# Minibinder design against a bacterial DUF1904 domain-containing protein

Target, a bacterial DUF1904 domain-containing protein: MPQIKVRGVEIDTICKLSGPLINELAELTGSSQDDFTLELLNSAFIANGGVVPGYPFVEVAWFDRGQEAQDHAAKIITRLIHEAGYPSVDIMFTILDKSRYYENGEHY

Starting minibinder, 83 residues: SRERLGEKILRGLVDWFESGEFLDAFREWTRDFSPEERAARLEELRQAYIRNGAPHFEPEEARQYVARVDGYFAEAAEILAQD

Folding the sequences together gives this model.
Amino acid sequence: MPQIKVRGVEIDTICKLSGPLINELAELTGSSQDDFTLELLNSAFIANGGVVPGYPFVEVAWFDRGQEAQDHAAKIITRLIHEAGYPSVDIMFTILDKSRYYENGEHY
Amino acid sequence: SRERLGEKILRGLVDWFESGEFLDAFREWTRDFSPEERAARLEELRQAYIRNGAPHFEPEEARQYVARVDGYFAEAAEILAQD
């Protein structure tokens, strides 16, 4: 169920790193790779009234797995983004509430 | 009240290269590469770091950023040649 949204990365790059990313995160969390959703969001970055160059910004929305797992996930993502040729990445975690997440009409 | 994006980009570059993490990752990543393939990949990454970082800076700062990237990649090439 983890939902990963990426902004500011080229589509060919995210496609190439998707395998290692999902594999390493699934291994970290003891989850199936099929539990993950990975999206590239097309976005414009805005500053001082104009469009500016984007940079890698990653949101991970999941059920809370504790600070240690979160720190490890952030390091995995950061390393893979750096290896893909991006000098910076920001990562935000959004902790989901099971009672508010529904699949086909049923919450967790 | 917060660090400018260019300053974050430069800090990320400096931390990644000066910590030794880049070289460690690059050696592992290319352990099965020929010397020619390793050199080609290193050049590809140098160009990617310029392309993905330089646009975040004003022209003079962009030149300084590019010089920093070139310096790190030249140092990496020298170290890897000793492998």

Every structure and binding outcome described here was predicted by computation, and none was measured.

Step 1. I9Y/N52Q was predicted to be deleterious. In binder helix 1, Ile9 had rested on the target's Pro87, and tyrosine also reached Tyr55, Pro56 and Ser88. In helix 3, Gln52 hydrogen-bonded to the target's Glu10 and Tyr86 but lacked Asn52's bond to the Gly85 backbone. Binder Arg51 gained a salt bridge to Glu10, while Tyr49 lost its packing against Tyr86. The larger side chains may have disturbed a close fit, and the starting design remained the baseline.

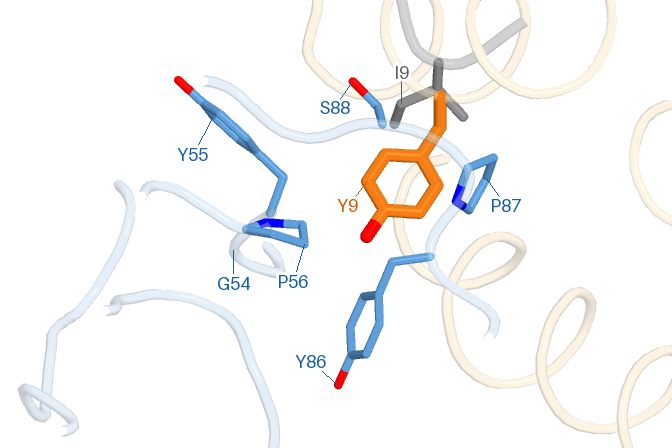
I9Y beside target residues Gly54 to Pro56 and Tyr86 to Ser88, with the old side chain gray, the new one orange and the target's residues blue. Dashes in these pictures mark polar contacts in a single prediction; a bond that most other predictions lack is treated as absent in the text.

Step 2. R2Q/G6R/Q82G strengthened predicted binding. Gln2, in helix 1, packed against the target's Ala47 and Val52, where arginine had made no lasting contact. Binder Trp16, already against the target's His82, now met Arg79 and Glu83 too. Binder positions 6 and 82 had no steady contact before or after. An uncharged residue may suit the nonpolar patch better, although no substitution was tested alone. All three entered the baseline.

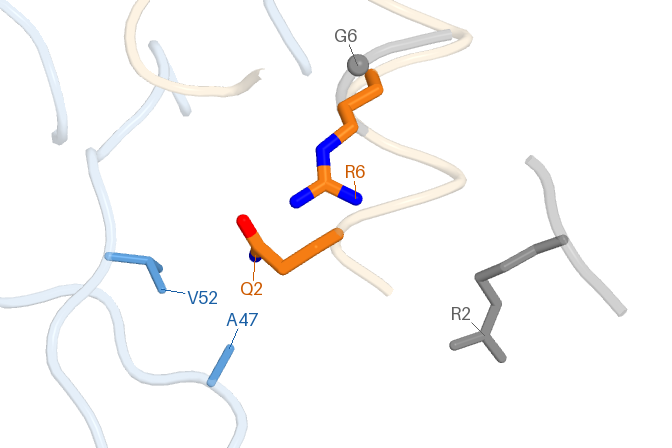
R2Q and G6R with the target's Ala47 and Val52, the old binder superimposed on the new pose.

Step 3. I9D/R41N was predicted to be neutral. Asp9 stayed against the target's Pro87 and added hydrogen bonding to Ser88, which may have offset the cost of placing a charge there. In helix 3, Asn41 lost arginine's faint contact with the target's Glu83, and binder Ala48 came away from Gly85. The baseline was unchanged.

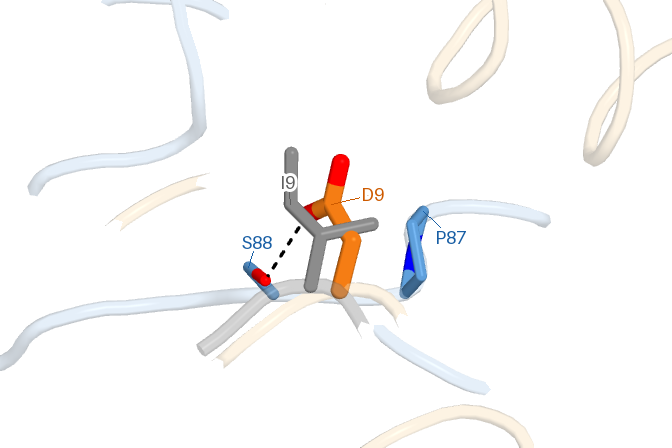
I9D with the target's Pro87 and Ser88.

Step 4. Predicted binding was weaker with Q2L/A25G/H56A. Leu2 did not keep glutamine's contacts with the target's Ala47 and Val52, and Gly25, in helix 2, only grazed the Glu83 that alanine had packed against. His56, in helix 3, had lain on the target's Pro53 and hydrogen-bonded to the Gly54 backbone, whereas alanine merely brushed Pro53. Binder Trp16 also lost Arg79. These scattered losses probably added up, and the variant was dropped.

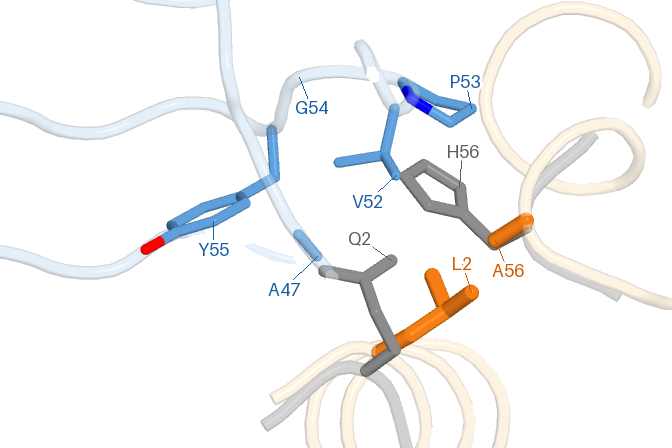
H56A and Q2L with the target's Ala47, Val52, Pro53, Gly54 and Tyr55.

Step 5. I9V/A48H/N52E was predicted to be strongly deleterious and was discarded. No reliable complex was obtained, so only the former contacts could guide interpretation. Binder Ala48 had sat against the target's Gly85, perhaps with little room for a ring. Glutamate at 52 lacked the amide with which asparagine could donate a hydrogen bond to that glycine's backbone, while valine shortened the side chain facing the target's Pro87.

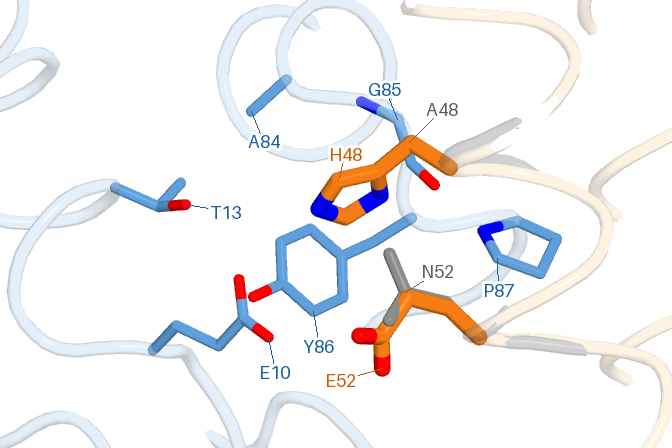
N52E and A48H with the target's Glu10, Thr13 and Ala84 to Pro87.

Step 6. With A25M/Y65T, predicted binding fell sharply and the baseline stood. The binder could not be placed with confidence. Methionine may have been too long for Ala25's place against the target's Glu83. Tyr65, in helix 4, had only skimmed the target's Pro87, so any cost of losing its ring may have come through the binder's own fold.

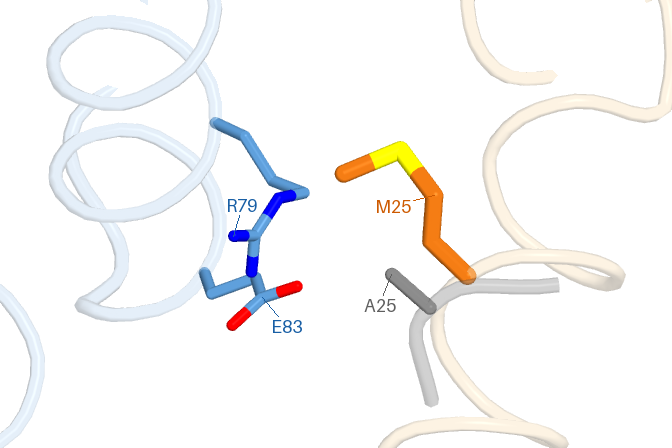
A25M with the target's Arg79 and Glu83.

Step 7. I9F/Y49H was also predicted to be strongly deleterious, and its binding position was uncertain. Tyr49, in helix 3, had hydrogen-bonded to the backbone of the target's His82 while lying across Gly85, Tyr86 and Pro87. The shorter histidine was unlikely to do both jobs, and phenylalanine added bulk beside the same proline. Neither substitution was kept.

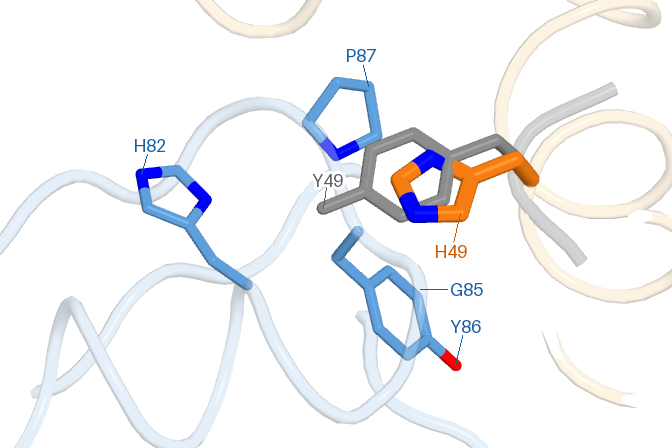
Y49H with the target's His82, Gly85, Tyr86 and Pro87.

Step 8. Much weaker binding was predicted for K8T/A48I/H56M, which was set aside. There was no dependable model of the complex. Threonine removed the charge that Lys8, in helix 1, had paired with Asp90 on a target strand. Methionine could not reproduce His56's hydrogen bond to the target's Gly54, and isoleucine added branching next to Gly85. Any of these could have contributed.

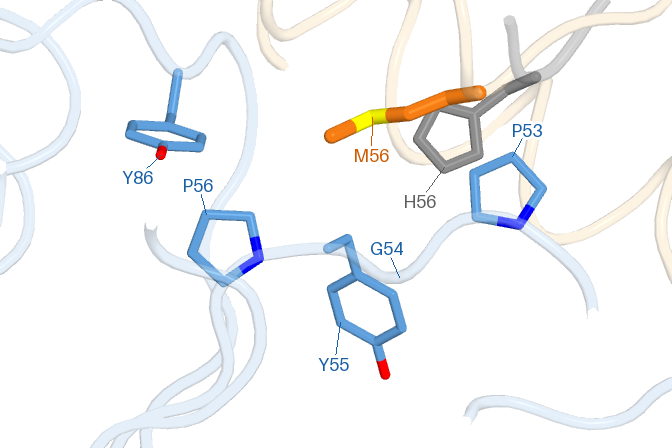
H56M with the target's Pro53 to Pro56 and Tyr86.

Step 9. K8R/Y49F greatly weakened predicted binding and was not adopted. Arg8 maintained the salt bridge to the target's Asp90, and Phe49 still covered Gly85, Tyr86 and Pro87. Without the hydroxyl, however, the hydrogen bond to the His82 backbone disappeared, and binder Trp16 also lost the target's Arg79. This suggested that the hydroxyl mattered, though a cost from arginine could not be excluded.

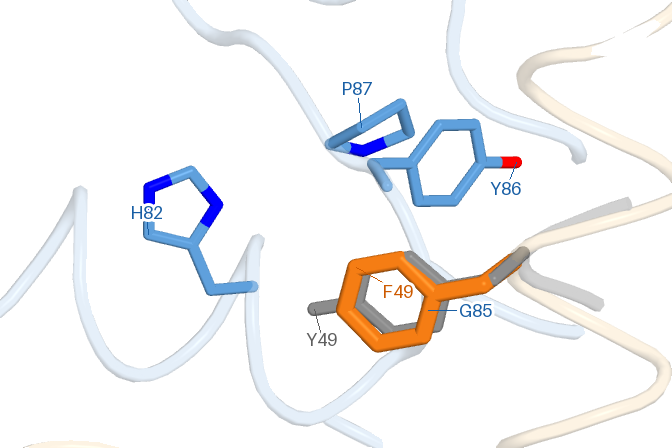
Y49F with the target's His82, Gly85, Tyr86 and Pro87.

Step 10. Y49R/N52V was predicted to be highly deleterious, leaving the baseline in place. No trustworthy pose emerged. The pair replaced the binder residues that had hydrogen-bonded to the target's backbone at His82 and Gly85. Valine has no side-chain donor, and flexible, charged arginine was probably a poor replacement for a ring lying flat on the target's loop.

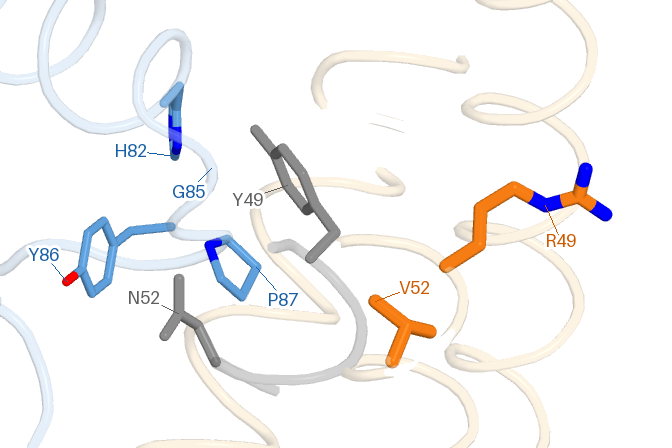
Y49R and N52V with the target's His82 and Gly85 to Pro87, the variant superimposed on the earlier design's pose.

Step 11. Predicted binding dropped steeply with K8E/A48I, and the pair was rejected. Glu8 touched the target's Ser88, but put a negative charge near Asp90 in place of lysine's salt bridge. Ile48 met the target's Gly85 as alanine had. Charge repulsion was the more evident explanation, although isoleucine's bulk may also have played a part.

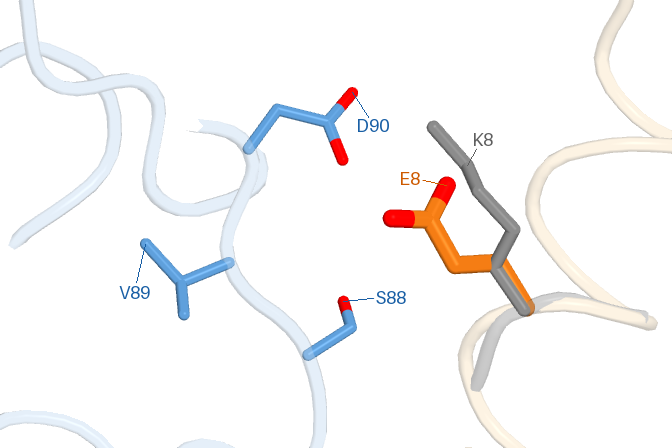
K8E with the target's Ser88, Val89 and Asp90.

Step 12. R41Q/Y49H was predicted to be deleterious. His49 retained only the target's Gly85, giving up the His82 hydrogen bond and the packing on Tyr86 and Pro87. Binder Ala48 slipped off Gly85, and Gln41 lost arginine's marginal contact with the target's Glu83. Most of the lost contacts belonged to position 49, making histidine the likelier cause. The baseline was retained.

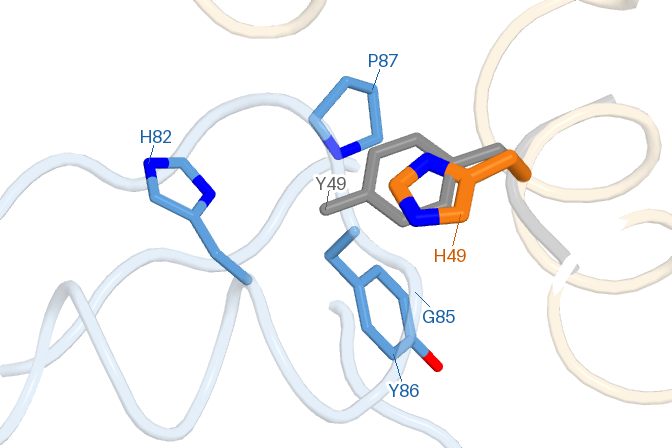
Y49H with the target's His82 and Gly85 to Pro87.

Step 13. K8L/Y49H gave far weaker predicted binding and was not carried forward. His49 again held only the target's Gly85, while Leu8 exchanged the Asp90 salt bridge for glancing contacts with Pro87 and Ser88. Binder Trp16 lost the target's Arg79, and Ala48 lost Gly85. The fall was larger than in step 12, consistent with an added cost from removing lysine's charge.

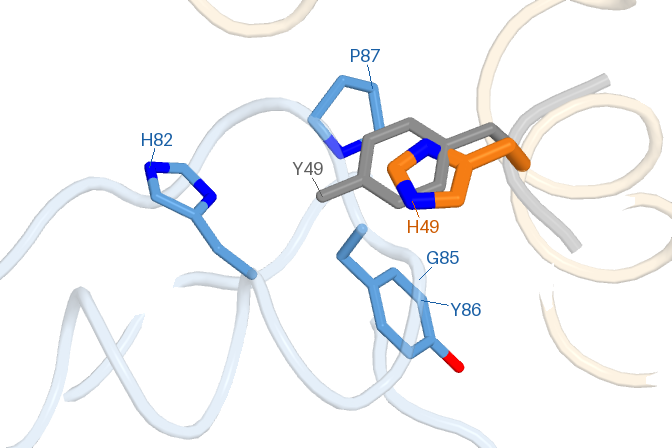
Y49H shown against target residues His82, Gly85, Tyr86 and Pro87.

Step 14. K8R/I9V/N52T was predicted to be strongly deleterious, so the baseline stayed. Arg8 still paired with the target's Asp90, Val9 rested on Pro87, and Thr52 kept both the Gly85 backbone hydrogen bond and the packing on Tyr86. The contacts did not explain the result. Arginine at binder position 8 was shared with step 9, but was never tested alone.

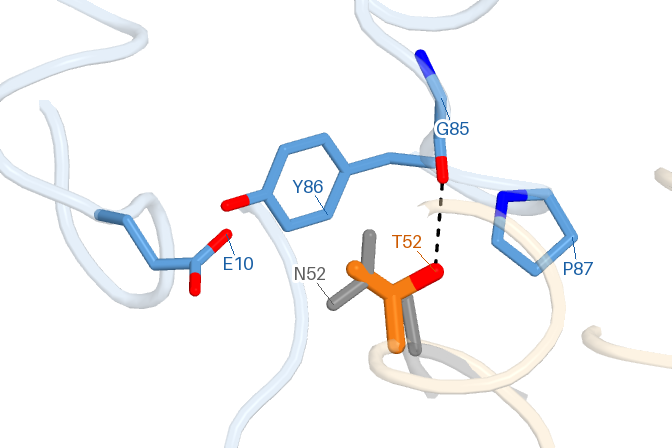
N52T with the target's Glu10, Gly85, Tyr86 and Pro87.

Step 15. L5S/N52F/P55Q weakened predicted binding. In helix 1, Leu5 had packed against the target's Tyr55, which serine scarcely reached. Phe52 spread over the target's Tyr55, Pro56, Tyr86 and Pro87 but could not hydrogen-bond to Gly85, from which binder Ala48 also withdrew. Gln55, in helix 3, stayed on the target's Pro53 as proline had. The added aromatic packing apparently did not cover the losses, and the variant was dropped.

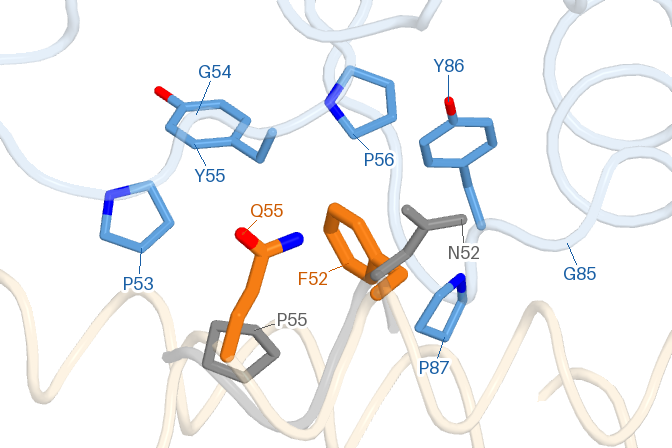
N52F and P55Q with the target's Pro53 to Pro56 and Gly85 to Pro87.

Step 16. L10V/W29R was predicted to be strongly beneficial. In helix 2, Trp29 had made only light contact with the target's Glu83. Arginine packed against that residue and formed salt bridges with both it and Glu24, despite the like charge of the target's Arg79 nearby. Binder position 10 had no steady target contact as leucine or valine. Charge pairing with these helical glutamates was the likely source of the gain, though an indirect effect of valine remained possible. Both substitutions joined the baseline.

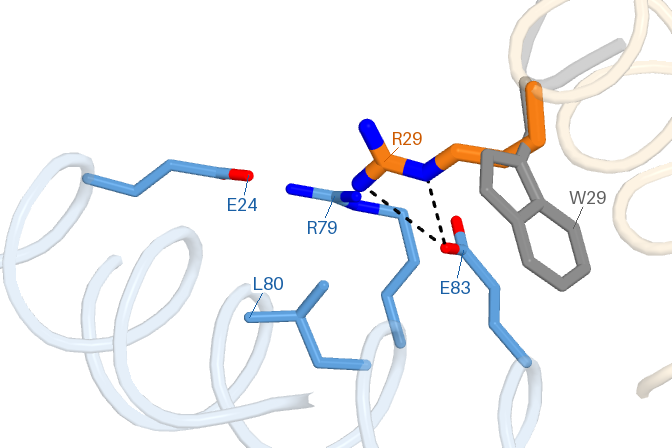
W29R with the target's Glu24, Arg79, Leu80 and Glu83.

Step 17. Against the new baseline, R29Y/Y49D made predicted binding much weaker. Tyr29 made no lasting target contact, so the salt bridges to Glu24 and Glu83 were gone. Asp49 touched only the target's Gly85, losing His82, Tyr86 and Pro87, and binder Ala48 left Gly85. Losses at both sites probably contributed, and neither substitution was kept.

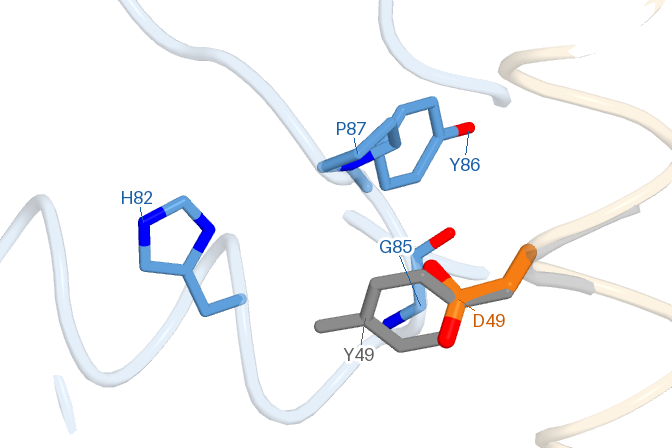
Y49D with the target's His82, Gly85, Tyr86 and Pro87.

The best design was the baseline from step 16, carrying R2Q/G6R/L10V/W29R/Q82G. Its interface was modelled confidently, and its predicted binding was far stronger than that of the starting design.

Final sequence: SQERLREKIVRGLVDWFESGEFLDAFRERTRDFSPEERAARLEELRQAYIRNGAPHFEPEEARQYVARVDGYFAEAAEILAGD

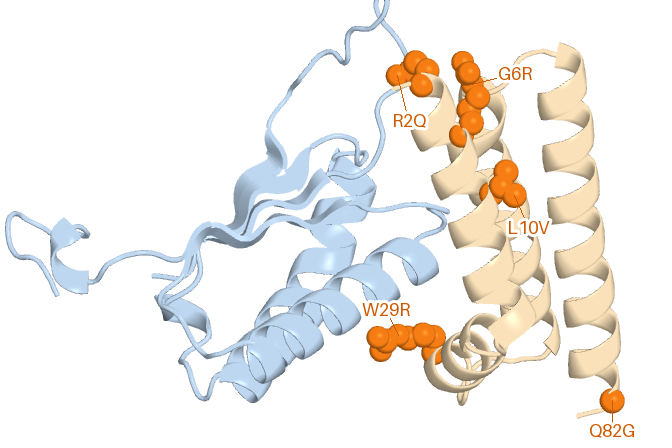
The whole final complex, with the target pale blue, the binder pale orange and side chains that differ from the start as orange spheres.

The predictions favored a binder whose helix 3 fitted closely against the target's Gly85 to Pro87 loop and hydrogen-bonded to exposed backbone. That meant tyrosine at binder position 49, with its ring on the loop and its hydroxyl reaching His82, asparagine at 52 for Gly85, and small alanine at 48. Every variant that changed one of these fared worse, although always alongside other substitutions. Binder Pro55 and His56 extended the interface to the target's Pro53, with histidine also bonding to the Gly54 backbone.

The predictions also favored positive side chains facing the target's acidic residues: Arg29 for Glu24 and Glu83, and Lys8 for Asp90. In the final model, binder Arg51 paired with the target's Glu10, and Arg41 bonded to the Glu83 backbone. Further packing came from binder Gln2 on Ala47 and Val52, Leu5 on Tyr55, Ile9 on Pro87, Trp16 on Arg79, His82 and Glu83, and Ala25 on Glu83. Position 9 appeared to tolerate a small polar residue able to bond to the target's Ser88.

The predictions disfavored variants with a neutral or negative residue opposite the target's Asp90, an aromatic in place of binder Arg29, or added bulk at binder positions 9, 25 and 48. Variants that gave up a backbone hydrogen bond fared worse even when they gained packing, and conservative replacements that preserved contacts were not reliably tolerated.